# Side-chain swaps in a minibinder against a protein-tyrosine-phosphatase

The target is a protein-tyrosine-phosphatase from Agaricomycetes.

Target sequence: MGWRNVDAVIDNRLFLGNILAARSSRSLTERRITHILSVCTDEIPAELPASGICHMRIPVEDVDYADLLIHLPSACQFIEQALRGGGNVLVHCVQGISRSAAVVAAYLMWRRRVNSTQALDMVRSVRDQIWPNPGFQEQLVLFELCQYAPSPSNGIYYNWRMQLDRRLKAAGLR

Starting binder: SVHVSEKELQEAKEALRESAKRLREESGDPRFEELHEALVNGEFTEFGEVGKENFDKISASAKREFSTAFLNFLKLAHIAAQ

This is the structural model for those sequences.
């Protein structure tokens, strides 16, 4: 089992990687990356305007109480629009194991109409070290149950969010 | 119209327990036993702190079995809570 900084998920068009891949000019150029989705708070050089790379950030920590779910629709649209436009996309976080893996799985669920188990199996088949934290795995289930439209007006999302906030308050984390 | 019986939910919990036991057996890390209990109870976990070296000892099939059981449990639990 090898440790790689970046793996191709869709035919050398959609890539999943760690922050070293996102910070490597050679890695980005070799794969002709035009769009980067950062699922972390750590900065990369390619987000500067002069890079010519279209950049989006989902600023979440790799903790099971972070709300990634609310960002999944916009993440899916960013990836889809880039691919339909002929671009190549890197989705990354710090380690390329949890946050970014969950986002790529969500995109596969939305685009290919597969469930969370199938999507994670597809990602694991190309990057076998992925292991999204339990909160993100739950949020993939919720993404399907919300019919890919989590929002404050979605009853399933709203109820989950309210319970999460109560648990955070009880645990002294918010 | 969708309904989850108590039996279905209990079977999902048992499948999750068995898959977590396999993770413990393959990794040698007793924290997988505690992780299972926290997950069933909807408690926050330190999942990202589970030792990576021990994680590498776990077979692909054990990881897949655990994810399948956990995702199934989560789906049933959320449906049942409606």
């Amino acid at each position: 089992m090898g440790w790689r900084n970046v793996d191709a998920v869709i035919d050398n068009r959609l890539f999943l990687g760690n922050i070293l891949a996102a910070r490597s000019s050679r890695s980005l150029t070799e794969r002709r990356i035009t769009h980067i989705l950062s699922v972390c708070t750590d900065e990369i050089p390619a987000e500067l305007p002069a890079s010519g790379i279209c950049h989006m950030r989902i600023p979440v920590e790799d903790v099971d109480y972070a709300d990634l779910l609310i960002h999944l629709p916009s993440a899916c649209q960013f990836i889809e629009q880039a691919l339909r436009g002929g671009g190549n996309v890197l989705v990354h976080c710090v380690q390329g194991i949890s946050r970014s893996a969950a986002v790529v799985a969500a995109y596969l669920m939305w685009r290919r109409r597969v469930n969370s188990t199938q999507a994670l199996d597809m990602v694991r088949s190309v990057r076998d070290q992925i292991w999204p934290n339990p909160g993100f795995q739950e949020q993939l289930v919720l993404f399907e149950l919300c019919q890919y439209a989590p929002s404050p007006s979605n009853g399933i999302y709203y109820n989950w969010r309210m319970q999460l906030d109560r648990r955070l308050k009880a645990a002294g984390l918010r | 119209s969708v309904h989850v019986s108590e039996k279905e939910l209990q079977e999902a919990k048992e499948a999750l327990r068995e898959s977590a036991k396999r993770l413990r057996e393959e990794s040698g890390d007793p924290r997988f036993e505690e992780l299972h209990e926290a997950l069933v109870n909807g408690e926050f976990t330190e999942f990202g702190e589970v030792g990576k070296e021990n994680f590498d000892k776990i077979s692909a099939s054990a990881k897949r079995e655990f994810s399948t059981a956990f995702l199934n449990f989560l789906k049933l639990a959320h449906i049942a809570a409606q």

All structures here are predicted, and every binding outcome is computed from them rather than measured.

## Step 1: E43I and F44A

The binder's loop residue Glu43 has no steady partner, while Phe44, in helix 3, lies against the target's Asp64, Tyr65, Leu164, Arg167 and Leu168. With both swaps, predicted affinity falls sharply, and the starting design remains the incumbent, the best so far. Ile43 finds no partner and Ala44 only grazes Asp64, so losing the ring is the likelier cause.

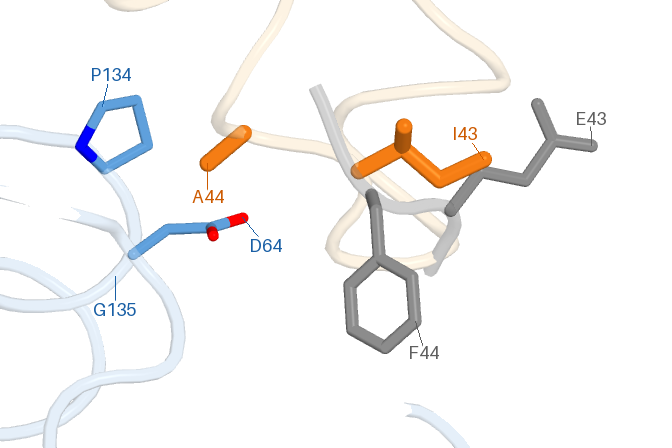
F44A and E43I near target Asp64, Pro134 and Gly135, with the old binder overlaid on the new pose (old side chains gray, new orange, target blue). Here and below, any dashes link polar atoms that lie close in one sampled model; the text follows the consensus of the predictions, so the two can differ.

## Step 2: F47L and H78L

Binder Phe47 rests on target Trp131 and Pro134; His78, in helix 4, hydrogen-bonds to target Glu138 and touches Leu142. Predicted affinity barely moves, so neither swap is kept. Leu47 retains Pro134, while Leu78 meets target Val141, Leu142 and Leu145. New hydrophobic packing may offset the lost contacts.

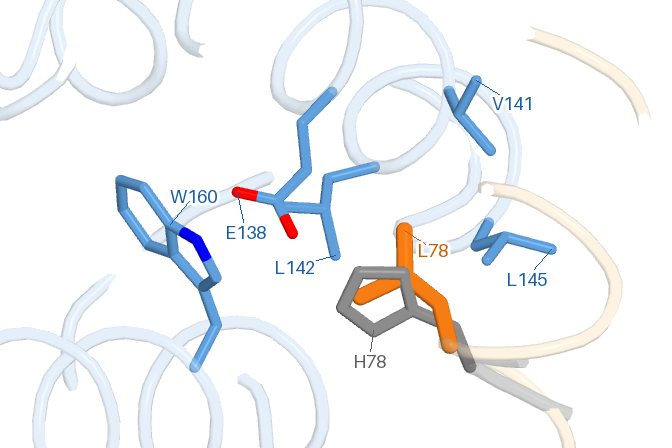
H78L with target Glu138, Val141, Leu142, Leu145 and Trp160.

## Step 3: F55I

In the binder's helix 3, Phe55 leans on target Trp131. Predicted affinity rises sharply, making this design the incumbent. Ile55 sits against target Ile97 instead, where a compact aliphatic side chain may fit more comfortably in this version of the binder.

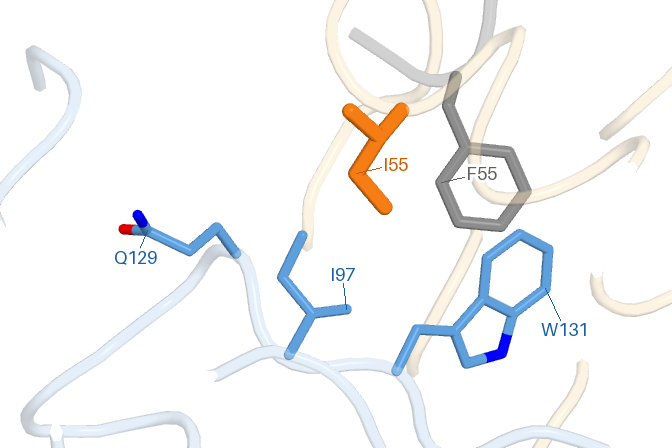
F55I with target Ile97, Gln129 and Trp131.

## Step 4: A60I and L74G

On binder helix 4, Ala60 skims target Arg124 and Asp128, and Leu74 touches target Glu138. The pair leaves predicted affinity about level and is dropped. Ile60 presses on both its neighbors, while Gly74 merely brushes target Val141. A gain and a loss may cancel, or neither may matter much.

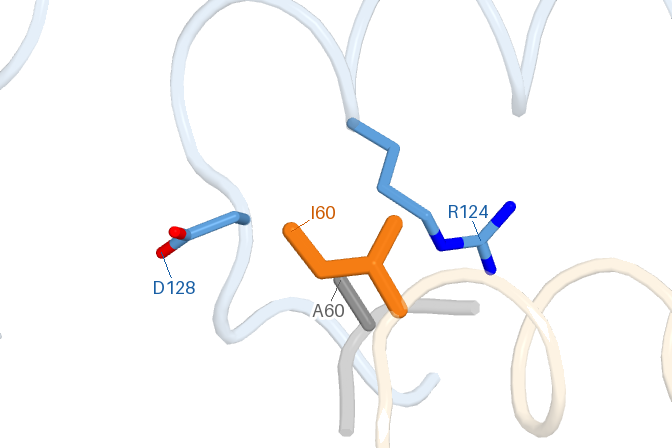
A60I with target Arg124 and Asp128.

## Step 5: F44K and F70I

The incumbent's Phe44 nestles among target Tyr65, Leu164, Arg167, Leu168 and Leu173, and its Phe70 covers target Pro134 and Gln137. Predicted affinity falls steeply; the incumbent stays. Lys44 makes only glancing contacts, and Ile70 loses Pro134. A charge probably suits the leucine-rich patch poorly, though either swap could be responsible.

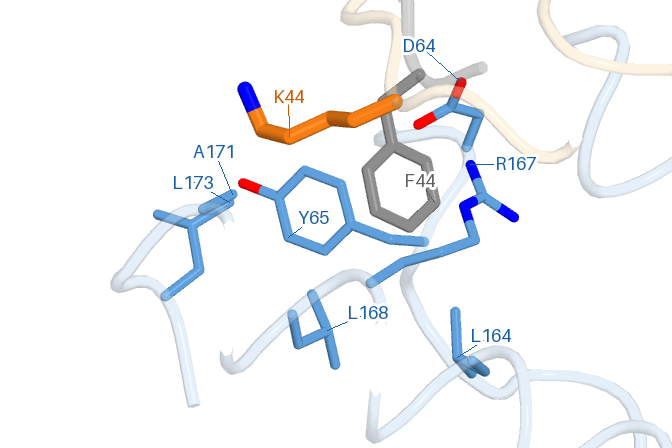
F44K with target Asp64, Tyr65, Leu164, Arg167 and Leu168.

## Step 6: T45Q and S67R

Binder Thr45 hydrogen-bonds through its backbone to target Asp64, and Ser67 bonds to target Trp131 and Gln137. A large fall in predicted affinity rules the pair out. Gln45 preserves its bond. Arg67 trades both of serine's for a salt bridge to target Asp121 and approaches Arg124, which may repel it.

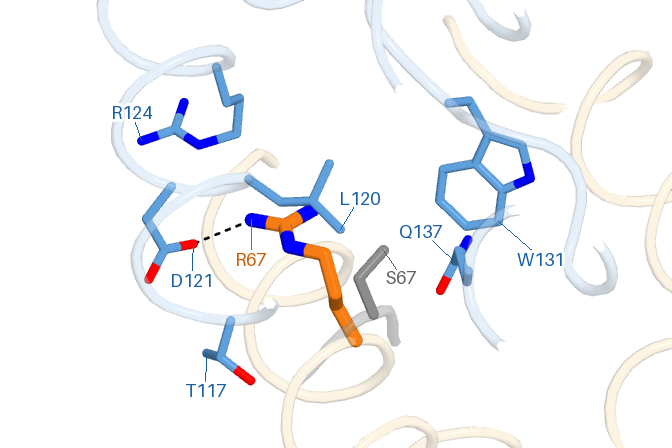
S67R with target Leu120, Asp121, Arg124, Trp131 and Gln137.

## Step 7: F44Y and F47N

Binder Phe44 occupies the leucine-rich patch, and Phe47 spans target Trp131 and Pro134. Predicted affinity falls far below the incumbent's, and both swaps are discarded. Tyr44 moves to target Asp64, Pro134 and Gly135 and hydrogen-bonds to Glu138, while Asn47 scarcely reaches Asp64. The new bond apparently cannot repay the lost nonpolar packing.

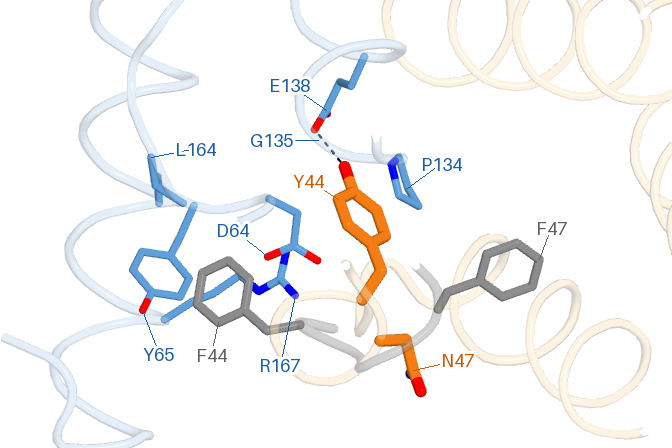
F44Y and F47N with target Asp64, Tyr65, Pro134, Gly135 and Glu138.

## Step 8: F44W

This swap alone enlarges the binder's ring beside target Tyr65 and the leucines. Predicted affinity falls heavily, so phenylalanine stays. Trp44 contacts only target Asp64, suggesting that the bulkier indole does not fit the same site.

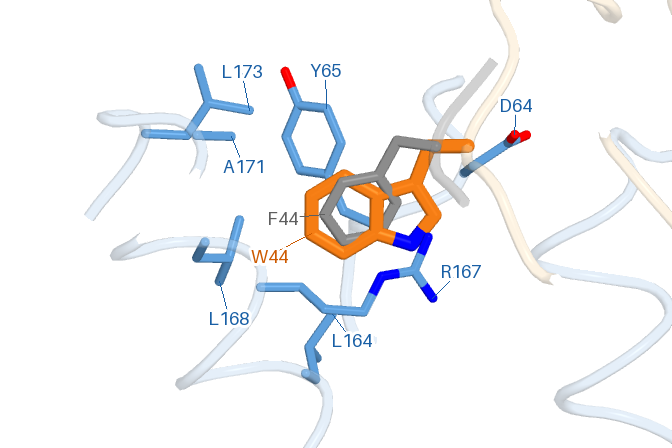
F44W with target Asp64, Tyr65, Leu164, Leu168 and Leu173.

## Step 9: L23V and F66I

Binder Leu23, in helix 1, and Phe66, in helix 4, both flank target Trp131. Predicted affinity falls sharply, leaving the incumbent in place. Ile66 still meets the tryptophan, but Val23 hardly does. Smaller, beta-branched residues may enclose it less well, and they generally favor helices less.

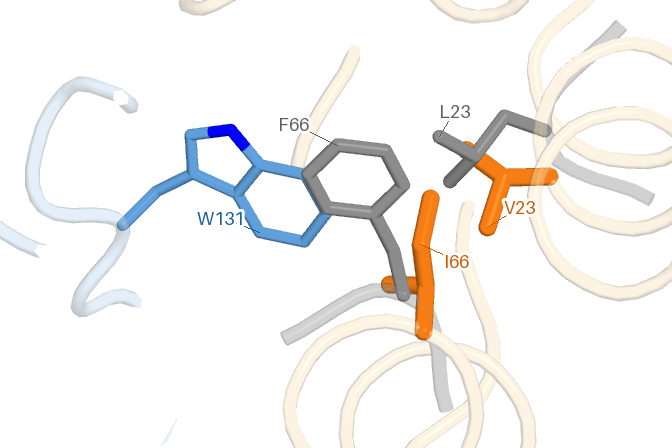
F66I and L23V with target Trp131.

## Step 10: F44H and E49D

Binder Phe44 holds the leucine-rich patch, whereas Glu49 has no lasting target contact. The result is a steep fall in predicted affinity, and neither swap survives. His44 hydrogen-bonds to target Asp64 and keeps Tyr65 and Leu173, but loses Leu164, Arg167 and Leu168. With Asp49 still unengaged, the smaller, more polar ring is the likelier cause.

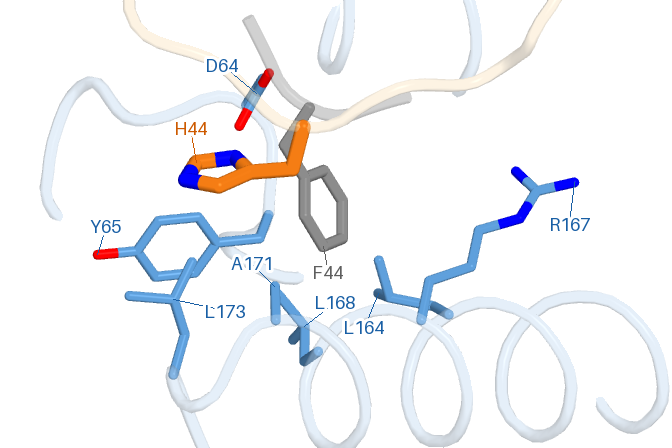
F44H with target Asp64, Tyr65, Leu164, Arg167, Leu168 and Leu173.

## Step 11: R64L and L74H

Binder Arg64 forms a salt bridge with target Asp121 and lies against the like-charged Arg124; Leu74 touches target Glu138. Predicted affinity falls greatly, and the incumbent stands. The binder cannot be placed reliably, so its new contacts are unknown. Losing the salt bridge is one plausible explanation.

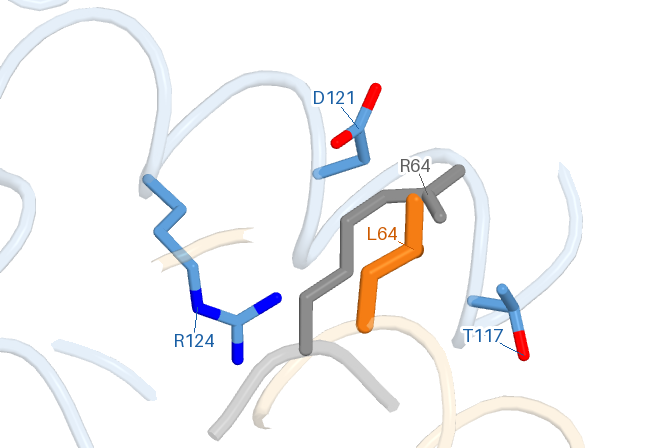
R64L with target Thr117, Asp121 and Arg124.

## Step 12: K52P and F70M

Binder Lys52 makes a salt bridge to target Asp62, and Phe70 covers target Pro134 and Gln137. Predicted affinity falls a long way, so the pair is dropped. Met70 retains both partners, while Pro52 has none. Proline removes the charge pair and may distort helix 3, although methionine could contribute.

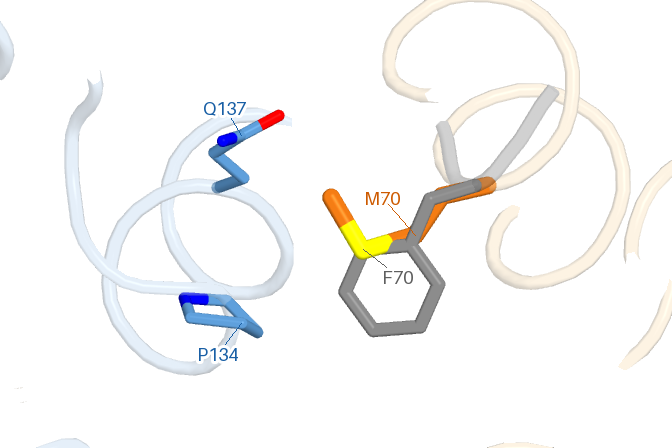
F70M with target Pro134 and Gln137.

## Step 13: F47I

Binder Phe47, lying on target Trp131 and Pro134, now changes alone. The fall in predicted affinity is large, and the swap is rejected. Ile47 has no steady target contact. Since leucine kept Pro134 and was tolerated in step 2's pair, shape may matter more here than aromaticity.

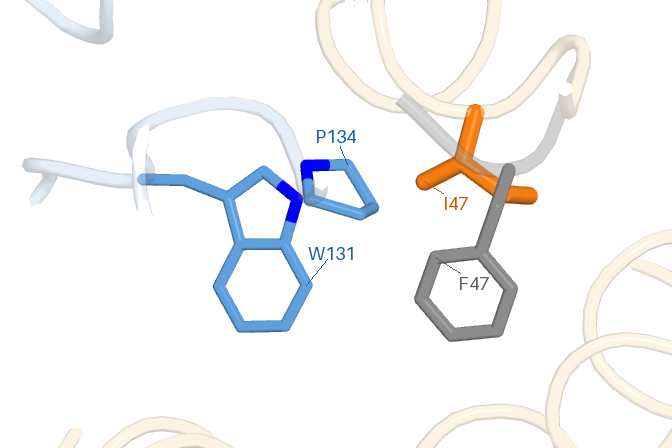
F47I with target Trp131 and Pro134.

## Step 14: L71M and I79L

On binder helix 4, Leu71 touches target Ser116, Thr117, Gln137 and Val141, while the binder's Ile79 lacks a steady partner. Predicted affinity rises, and both swaps join the incumbent. Met71 keeps those contacts and adds target Leu120; Leu79 grazes target Leu145. Flexible methionine may fill its site better, but neither swap is tested alone.

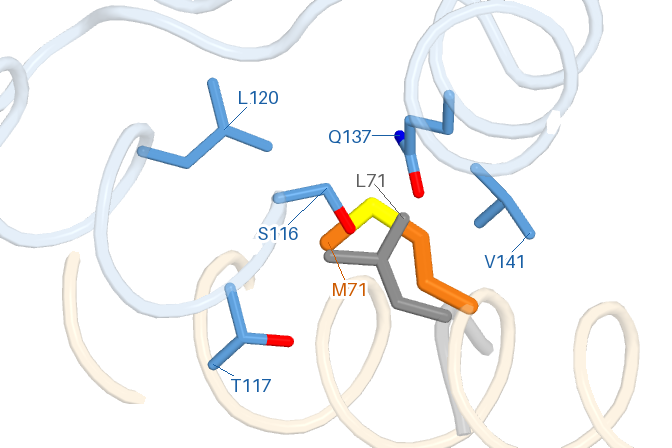
L71M with target Ser116, Thr117, Leu120, Gln137 and Val141.

## Step 15: S67D

Binder Ser67 hydrogen-bonds to target Trp131 and Gln137. Predicted affinity holds about steady, so serine remains. Asp67 keeps both bonds and adds a salt bridge to target Arg124 and packing against Leu120. The cost of stripping water from a carboxylate may cancel these gains.

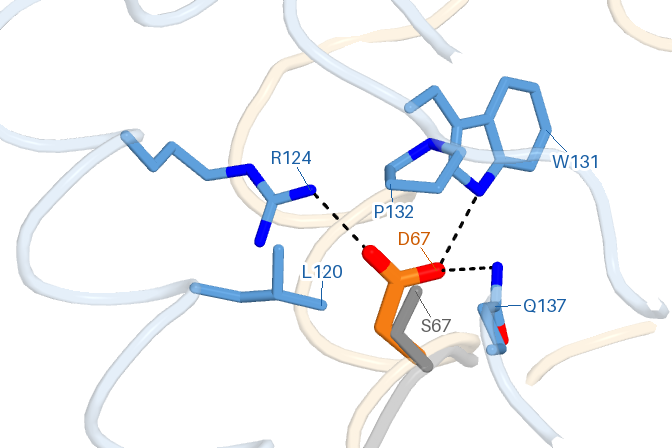
S67D with target Leu120, Arg124, Trp131 and Gln137.

## Step 16: I55F and S67D

Binder Ile55 now touches target Ile97 and Trp131, and Ser67 bonds as before. Predicted affinity is essentially unchanged, and the incumbent stays. Phe55 meets target Ile97, Gln129 and Trp131, while Asp67 again pairs with target Arg124. Isoleucine's earlier advantage is not evident here, perhaps because phenylalanine now reaches Ile97 too.

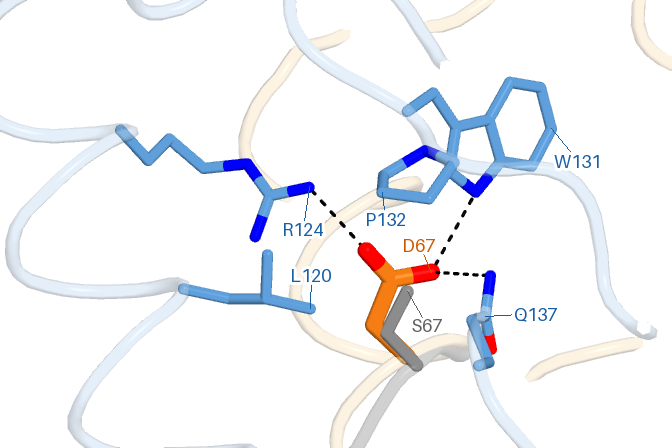
S67D with target Leu120, Arg124, Trp131, Pro132 and Gln137.

## Step 17: G48H and I55F

In binder helix 3, Gly48 only brushes target Pro134, and Ile55 contacts target Ile97 and Trp131. With this pair predicted affinity rises, and both swaps carry forward. His48 lies against target Asp62, Asn133 and Pro134, and Phe55 keeps isoleucine's partners. Binder Phe44 shifts from target Tyr65 toward Asp64, Pro134 and Gly135. Histidine plausibly fills a gap left by glycine, though its effect is not isolated.

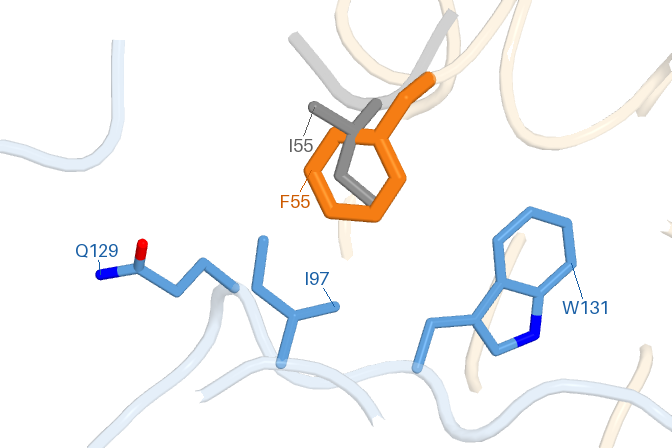
I55F with target Ile97, Gln129 and Trp131.

## Step 18: H78K

Binder His78 hydrogen-bonds to target Glu138 and rests on Leu142 and Leu145. Little changes in predicted affinity, so histidine stays. Lys78 keeps both leucines and forms a salt bridge with Glu138, apparently an even exchange.

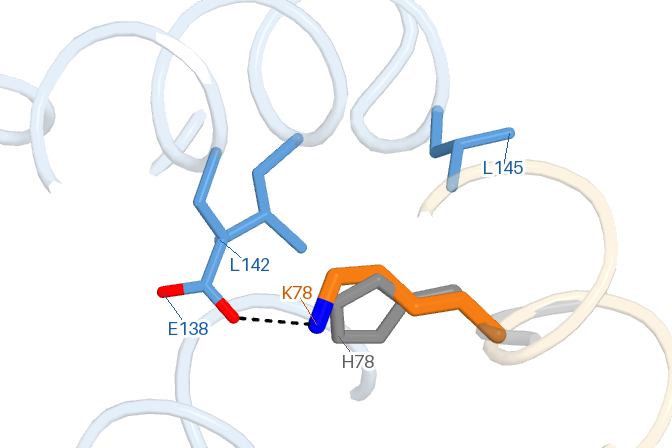
H78K with target Glu138, Leu142 and Leu145.

## The resulting design

The best design comes from step 17 and carries G48H, L71M and I79L, with position 55 back to phenylalanine. Its predicted affinity is far above the starting binder's, and its interface is modelled with confidence.

Final sequence: SVHVSEKELQEAKEALRESAKRLREESGDPRFEELHEALVNGEFTEFHEVGKENFDKISASAKREFSTAFMNFLKLAHLAAQ

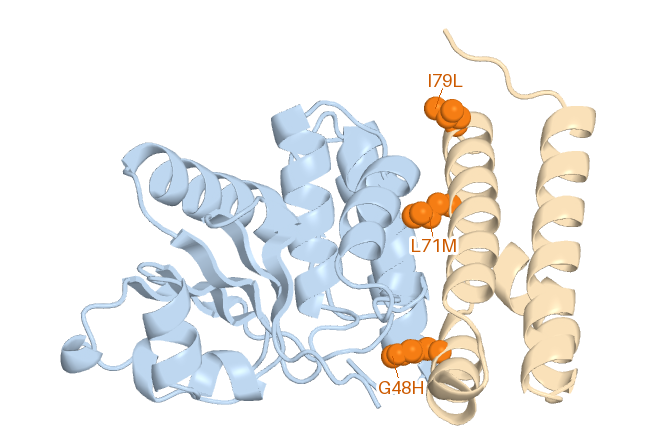
The final complex, with the target pale blue, the binder pale orange and changed side chains as orange spheres.

## What this target wants

The predictions favor hydrophobic cover for target Trp131, from binder Leu23, Phe66 and either phenylalanine or isoleucine at 55, ideally also reaching target Ile97. Around target Pro134, they favor binder Phe44, His48 and Phe70. Every design replacing Phe44 fares much worse, although only tryptophan is tried alone.

Along binder helix 4, they favor Met71 together with Leu79, Arg64 opposite target Asp121, and a small hydrogen-bonding residue at 67. Position 78 appears more tolerant.

The predictions disfavor isoleucine at binder position 47 and, on evidence from paired swaps only, arginine at 67, proline at 52 and smaller residues at 23, 66 and 70. Added salt bridges alone bring no clear gain in predicted affinity; well-fitted packing appears to count for more.